# Recognizing a polar, loop-rich site on a bacterial lipoprotein

A polar surface is already well served by water, so a binder must compensate for the hydrogen bonds it displaces. This site on a bacterial lipoprotein poses that problem mostly in loops, where asparagines and charged side chains lie among aromatic rings. The binder is an antibody Fv. All structures and binding outcomes here are computed predictions, with no assay behind them.

Target sequence: MGSSAGNMPPTVKVAGGTLTDPQGLTLYTFDRDTAGKSACNGGCATNWPPLMAAPGTSAMGDYSVITRDDGAKQWAYRGKPLYRFSKDAKPGERTGDNFNNAWHAATP

Starting design: VH: QVQLVESGGGVVQPGRSLRLSCAASGFTFSSDDMHWVRQAPGKGLEWVAVISGGSGRTFSVDSVKGRFTISRDNSKNTLFLQMNSLRAEDTAVYYCAKELLGPYGGNYMDVWGQGTTVTVSS VL: QSVLTQPPSVSAAPGQKVTISCSGSSSISELYLFSWYQQLPGTAPKLLIYDDNKRPSGIPDRFSGSKSGTSTTLGITGLQTGDEADYYCGTYDNKLKAVVFGGGTKLTVL

Numbering is sequential along each chain and follows no antibody scheme. Binder residues carry the label VH or VL, and unlabelled residues belong to the target. Each design is made from the running best, initially the starting design, and compared with it.

## VH P103Y

According to the structural model, VH P103Y greatly increases binding. The proline in CDR-H3 only grazes G43, C44, N47 and W48. Tyrosine rests against G43, and its backbone hydrogen-bonds to N47. Nearby, VH Y104 and VH G105 gain backbone bonds to W48 and N100, although VH D33 loses its salt bridge to R32. Proline restricts the main chain and lacks an amide hydrogen, so its removal may matter more than the new ring. This design becomes the running best.

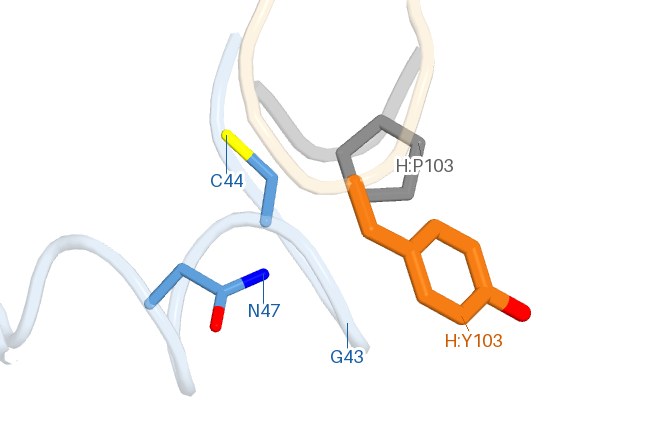
VH P103Y near G43, C44 and N47, with the old side chain gray, the new one orange and target residues blue. Each close-up shows one of several predicted models, with close polar atoms joined by dashes; the text follows the consensus of the predictions, so the two can differ.

## VL Y92S

VL Y92S leaves the Fv a much weaker predicted binder. The CDR-L3 tyrosine lies against N100 and N101 and hydrogen-bonds to N98 and N101. Serine offers only a hydrogen bond to N100, which apparently cannot make up for the surface the ring covers.

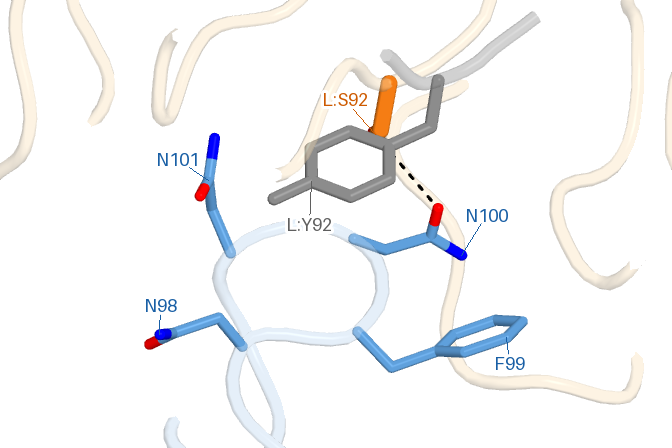
VL Y92S beside N98, F99, N100 and N101.

## VH S55H + VH Y103Q

The prediction for VH S55H + VH Y103Q is reduced affinity. In CDR-H2, histidine keeps the backbone pairing with D31 and reaches K80 and the backbone of target D33, but forfeits serine's side-chain bond to D31. Glutamine keeps the backbone bond to N47 while giving up G43, and VH Y104 loses its own bond to N47. Either replacement could be responsible.

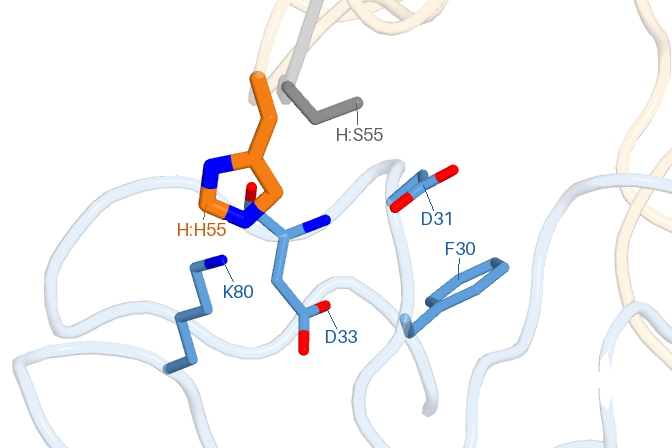
VH S55H with target residues F30, D31, D33 and K80.

## VL Y92H

In the model, VL Y92H sharply decreases binding. No reliable pose emerges, so the fate of tyrosine's contacts with N98, N100 and N101 is unknown. Histidine's smaller, more polar ring may be a poor substitute despite being aromatic.

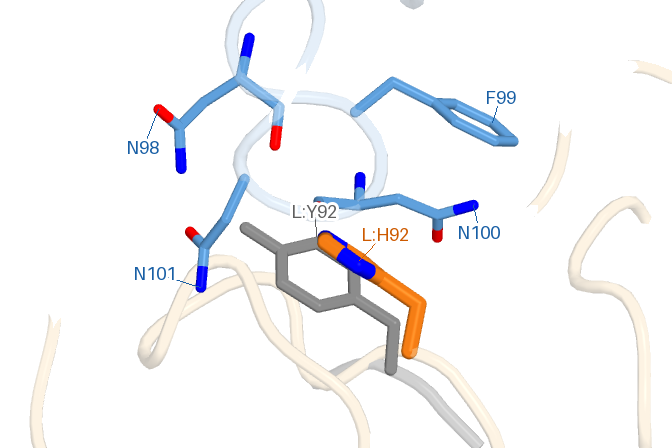
VL Y92H laid onto the earlier design's pose, beside N98, F99, N100 and N101.

## VH Y104A

VH Y104A is expected to make a much weaker binder. This CDR-H3 tyrosine fits against N47, F85, K87 and F99, hydrogen-bonds to N47, and bonds through its backbone to W48 and W103. Alanine retains only the link to W48. Added contacts from VH Y103 to T46 and N47 do not rescue the design, suggesting that the missing side chain is a central anchor.

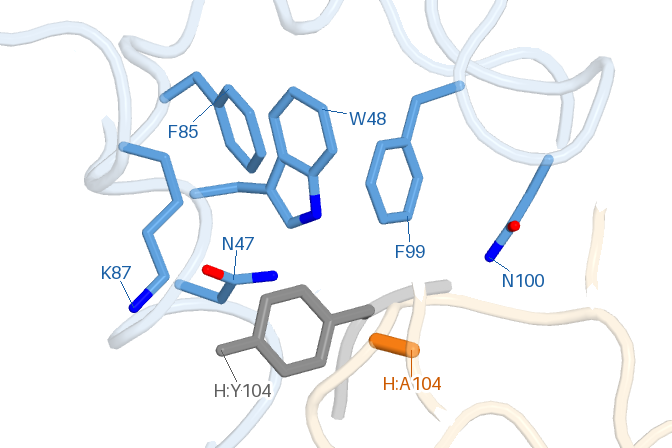
VH Y104A among N47, W48, F85, K87, F99 and N100.

## VL Y92F

VL Y92F is computed to be affinity-enhancing. Removing the hydroxyl gives up the hydrogen bonds to N98 and N101, but the ring stays against N100 and N101 and also meets F99. VL N94 now hydrogen-bonds to N98. The ring therefore seems to be the useful part, and the hydroxyl's bonds may not repay the cost of taking it out of water. VL Y92F joins VH P103Y in the running best.

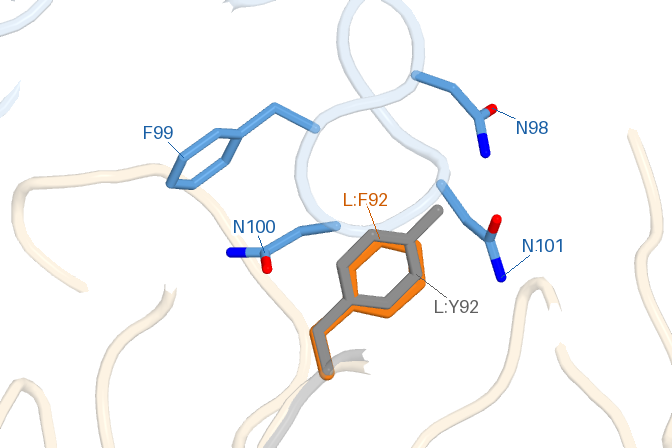
VL Y92F beside N98, F99, N100 and N101.

## VH D33S + VH Y103S

According to the model, VH D33S + VH Y103S increases binding. In CDR-H1, aspartate and serine alike only skim R32, so a charge with little to do may be shed cheaply. VH S103 loses contact with G43 but preserves the backbone bond to N47, consistent with a main-chain role. VH N107 shifts its hydrogen bond from the backbone of N100 to the side chain, and VL N94 gains one to the backbone of D97. Neither replacement can be credited alone, and both enter the running best.

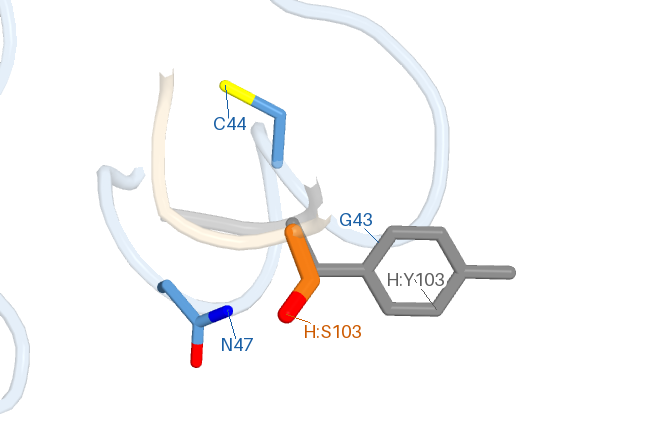
VH Y103S near G43, C44 and N47.

## VH R57Y

VH R57Y yields a far weaker binder in the prediction. The CDR-H2 arginine lies along D31 and H104, forming a salt bridge with the first and a hydrogen bond with the second. The tyrosine variant cannot be placed with confidence, but losing the positive charge opposite D31 is a plausible cause.

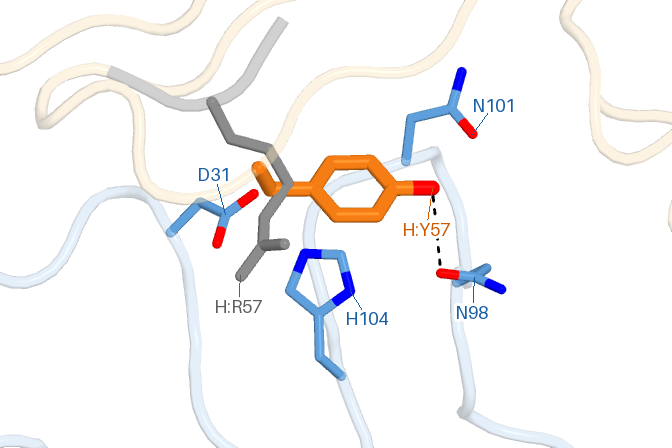
VH R57Y with D31, N98, N101 and H104.

## VL F92Q

The model classes VL F92Q as strongly affinity-reducing. Where phenylalanine spans F99, N100 and N101, glutamine touches only N100, and VL L31 also loses F85. An amide might seem a natural partner for asparagines, yet this loop appears to prefer a flat, nonpolar face.

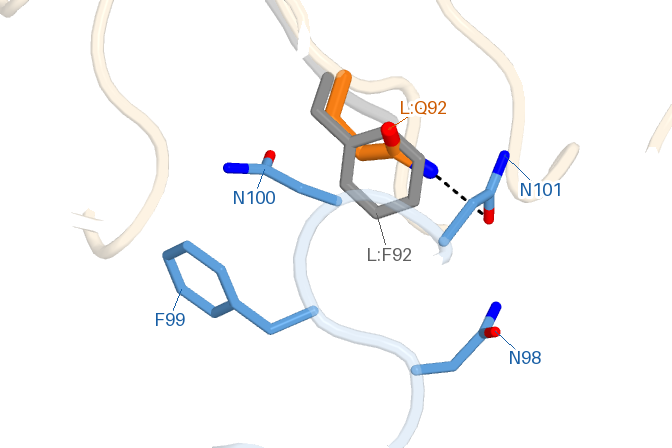
VL F92Q beside N98, F99, N100 and N101.

## VH S52Y + VL Y32F

Modelled binding falls steeply with VH S52Y + VL Y32F. The CDR-H2 serine hardly reaches D31, whereas tyrosine presses against D31, R32 and A102 and hydrogen-bonds to R32 and the backbone of N101. In CDR-L1, phenylalanine loses tyrosine's contact with F99 and only brushes N100. VH R57 no longer lies against H104, and VH Y104 loses its backbone bond to W48. The new contacts may displace better ones, though the effects of the replacements cannot be separated.

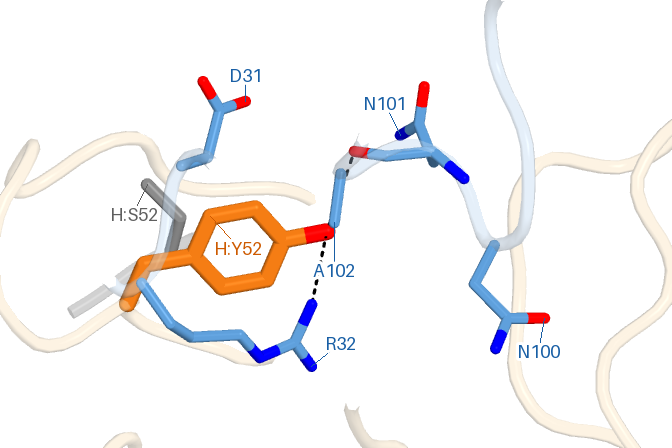
VH S52Y among D31, R32, N100, N101 and A102.

## VL Y32T

VL Y32T leaves a much poorer predicted binder. Tyrosine leans on F99, while threonine makes no lasting contact with the target, probably because it is too short. VL L31 also loses T95, and VL N94 its bonds to D97 and N98, suggesting a wider loosening of the VL interface.

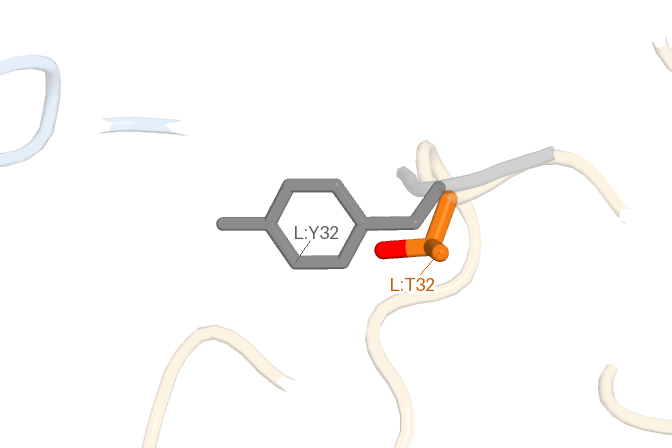
VL Y32T, with the old binder laid onto the new pose.

## VH E99W

The computed effect of VH E99W is a large loss of affinity. The CDR-H3 glutamate forms a salt bridge with R32. Tryptophan trades it for contact with F30, D31, R32 and A102, while VH S55 and VH R57 lose contacts with D31. The likely cost is both a lost charge pair and bulk that disturbs CDR-H2.

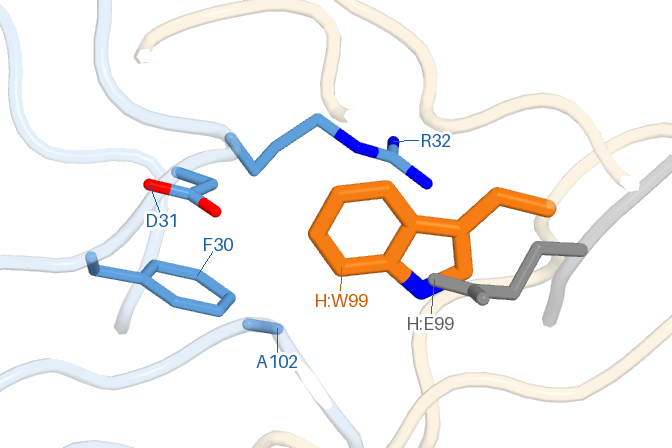
VH E99W among F30, D31, R32 and A102.

## VH S33K + VH F59N

The structural model has VH S33K + VH F59N greatly decreasing binding. Lysine exchanges serine's marginal contact with R32 for a hydrogen bond to the backbone of N100. In CDR-H2, asparagine bonds to N101 where phenylalanine covers both N98 and N101. VH S55 and VH R57 again lose contacts with D31. A positive charge near R32, the missing ring, or both may account for the decline.

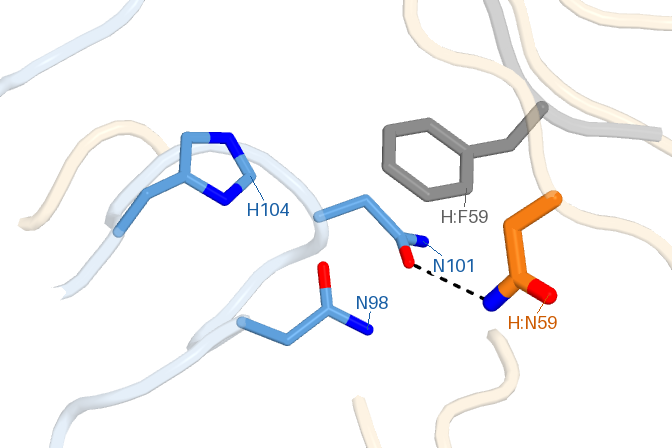
VH F59N near N98, N101 and H104.

## VL Y32R

VL Y32R is predicted to leave the Fv a far weaker binder. Arginine preserves the contact with F99 and adds a hydrogen bond to N100, so its own contacts do not explain the result. Elsewhere, VH F59 loses N98 and VL L31 loses T95. A flexible, charged chain may be costlier to hold here than a rigid ring.

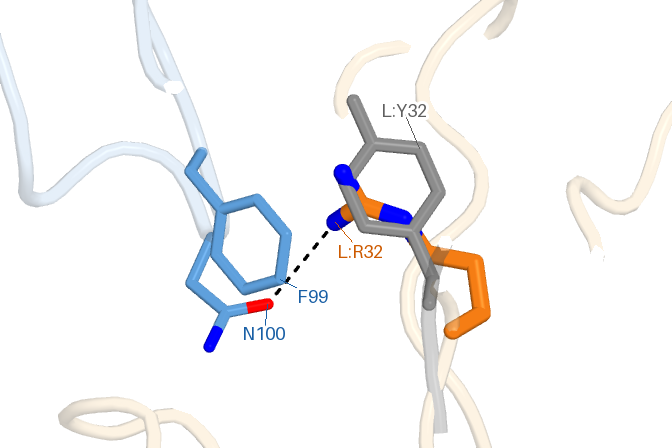
VL Y32R beside F99 and N100.

## VH L101E + VH S103T

The prediction marks VH L101E + VH S103T as strongly affinity-reducing. In the running best, these CDR-H3 positions supply leucine's contact with F30 and serine's backbone bond to N47. The variant has no dependable pose to compare. A carboxylate beside nonpolar F30 may be unfavorable, and threonine's branch could strain the loop, but neither is tested alone.

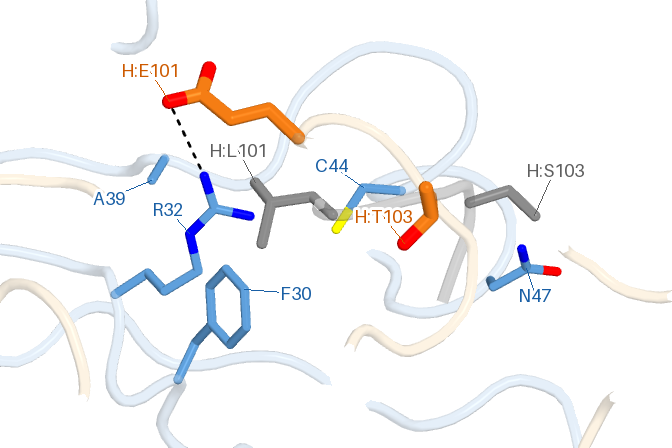
VH L101E + VH S103T with F30, R32, A39, C44 and N47.

## VH Y104I + VL F92I

According to the model, VH Y104I + VL F92I sharply decreases binding. The pair removes the VH ring lodged among N47, F85, K87 and F99 and the VL ring covering F99 through N101. The resulting pose is too uncertain to read. Other replacements at these positions suggest that ring shape matters at both, and hydrophobicity alone seems insufficient.

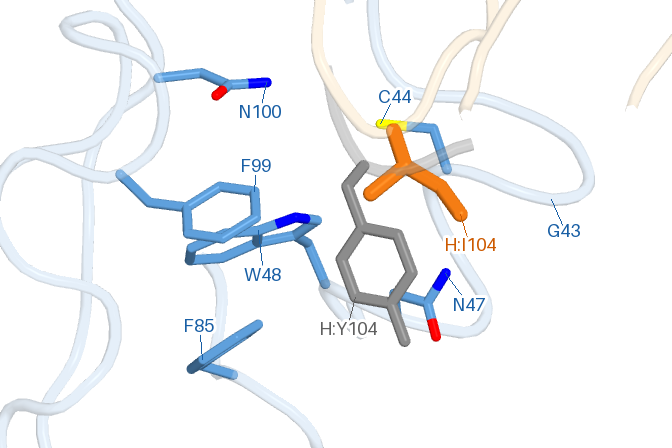
VH Y104I among G43, C44, N47, W48, F85, F99 and N100.

## What the site favors

The overall best design carries VH D33S + VH P103S + VL Y92F relative to the start. Its predicted binding is far better, and its interface is modelled with confidence.

Final design: VH: QVQLVESGGGVVQPGRSLRLSCAASGFTFSSDSMHWVRQAPGKGLEWVAVISGGSGRTFSVDSVKGRFTISRDNSKNTLFLQMNSLRAEDTAVYYCAKELLGSYGGNYMDVWGQGTTVTVSS VL: QSVLTQPPSVSAAPGQKVTISCSGSSSISELYLFSWYQQLPGTAPKLLIYDDNKRPSGIPDRFSGSKSGTSTTLGITGLQTGDEADYYCGTFDNKLKAVVFGGGTKLTVL

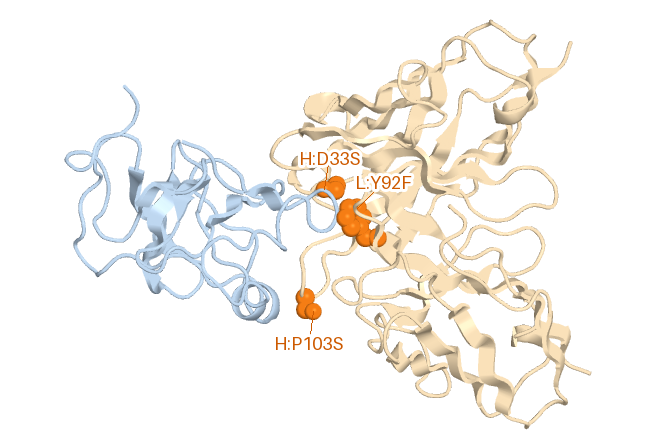
The final complex, with the target pale blue, the binder pale orange and the side chains from VH D33S + VH P103S + VL Y92F as orange spheres.

The predictions favor aromatic rings gathered around target F99: tyrosine at VH 104, tyrosine at VL 32, and phenylalanine ahead of tyrosine at VL 92. They also favor complementary charges, with VH R57 opposite D31 and VH E99 opposite R32. VH 103 appears to need a backbone able to bond to N47, and does not require a large side chain.

Evidence from paired replacements is less certain, but supports serines at VH 33, VH 52 and VH 55, and nonpolar contacts from VH F59 and VH L101. The predictions argue against proline at VH 103, against small, flexible or more polar substitutes for the key rings, and against trading the salt bridges of VH R57 or VH E99 for aromatic bulk, even when the larger residue touches more of the target.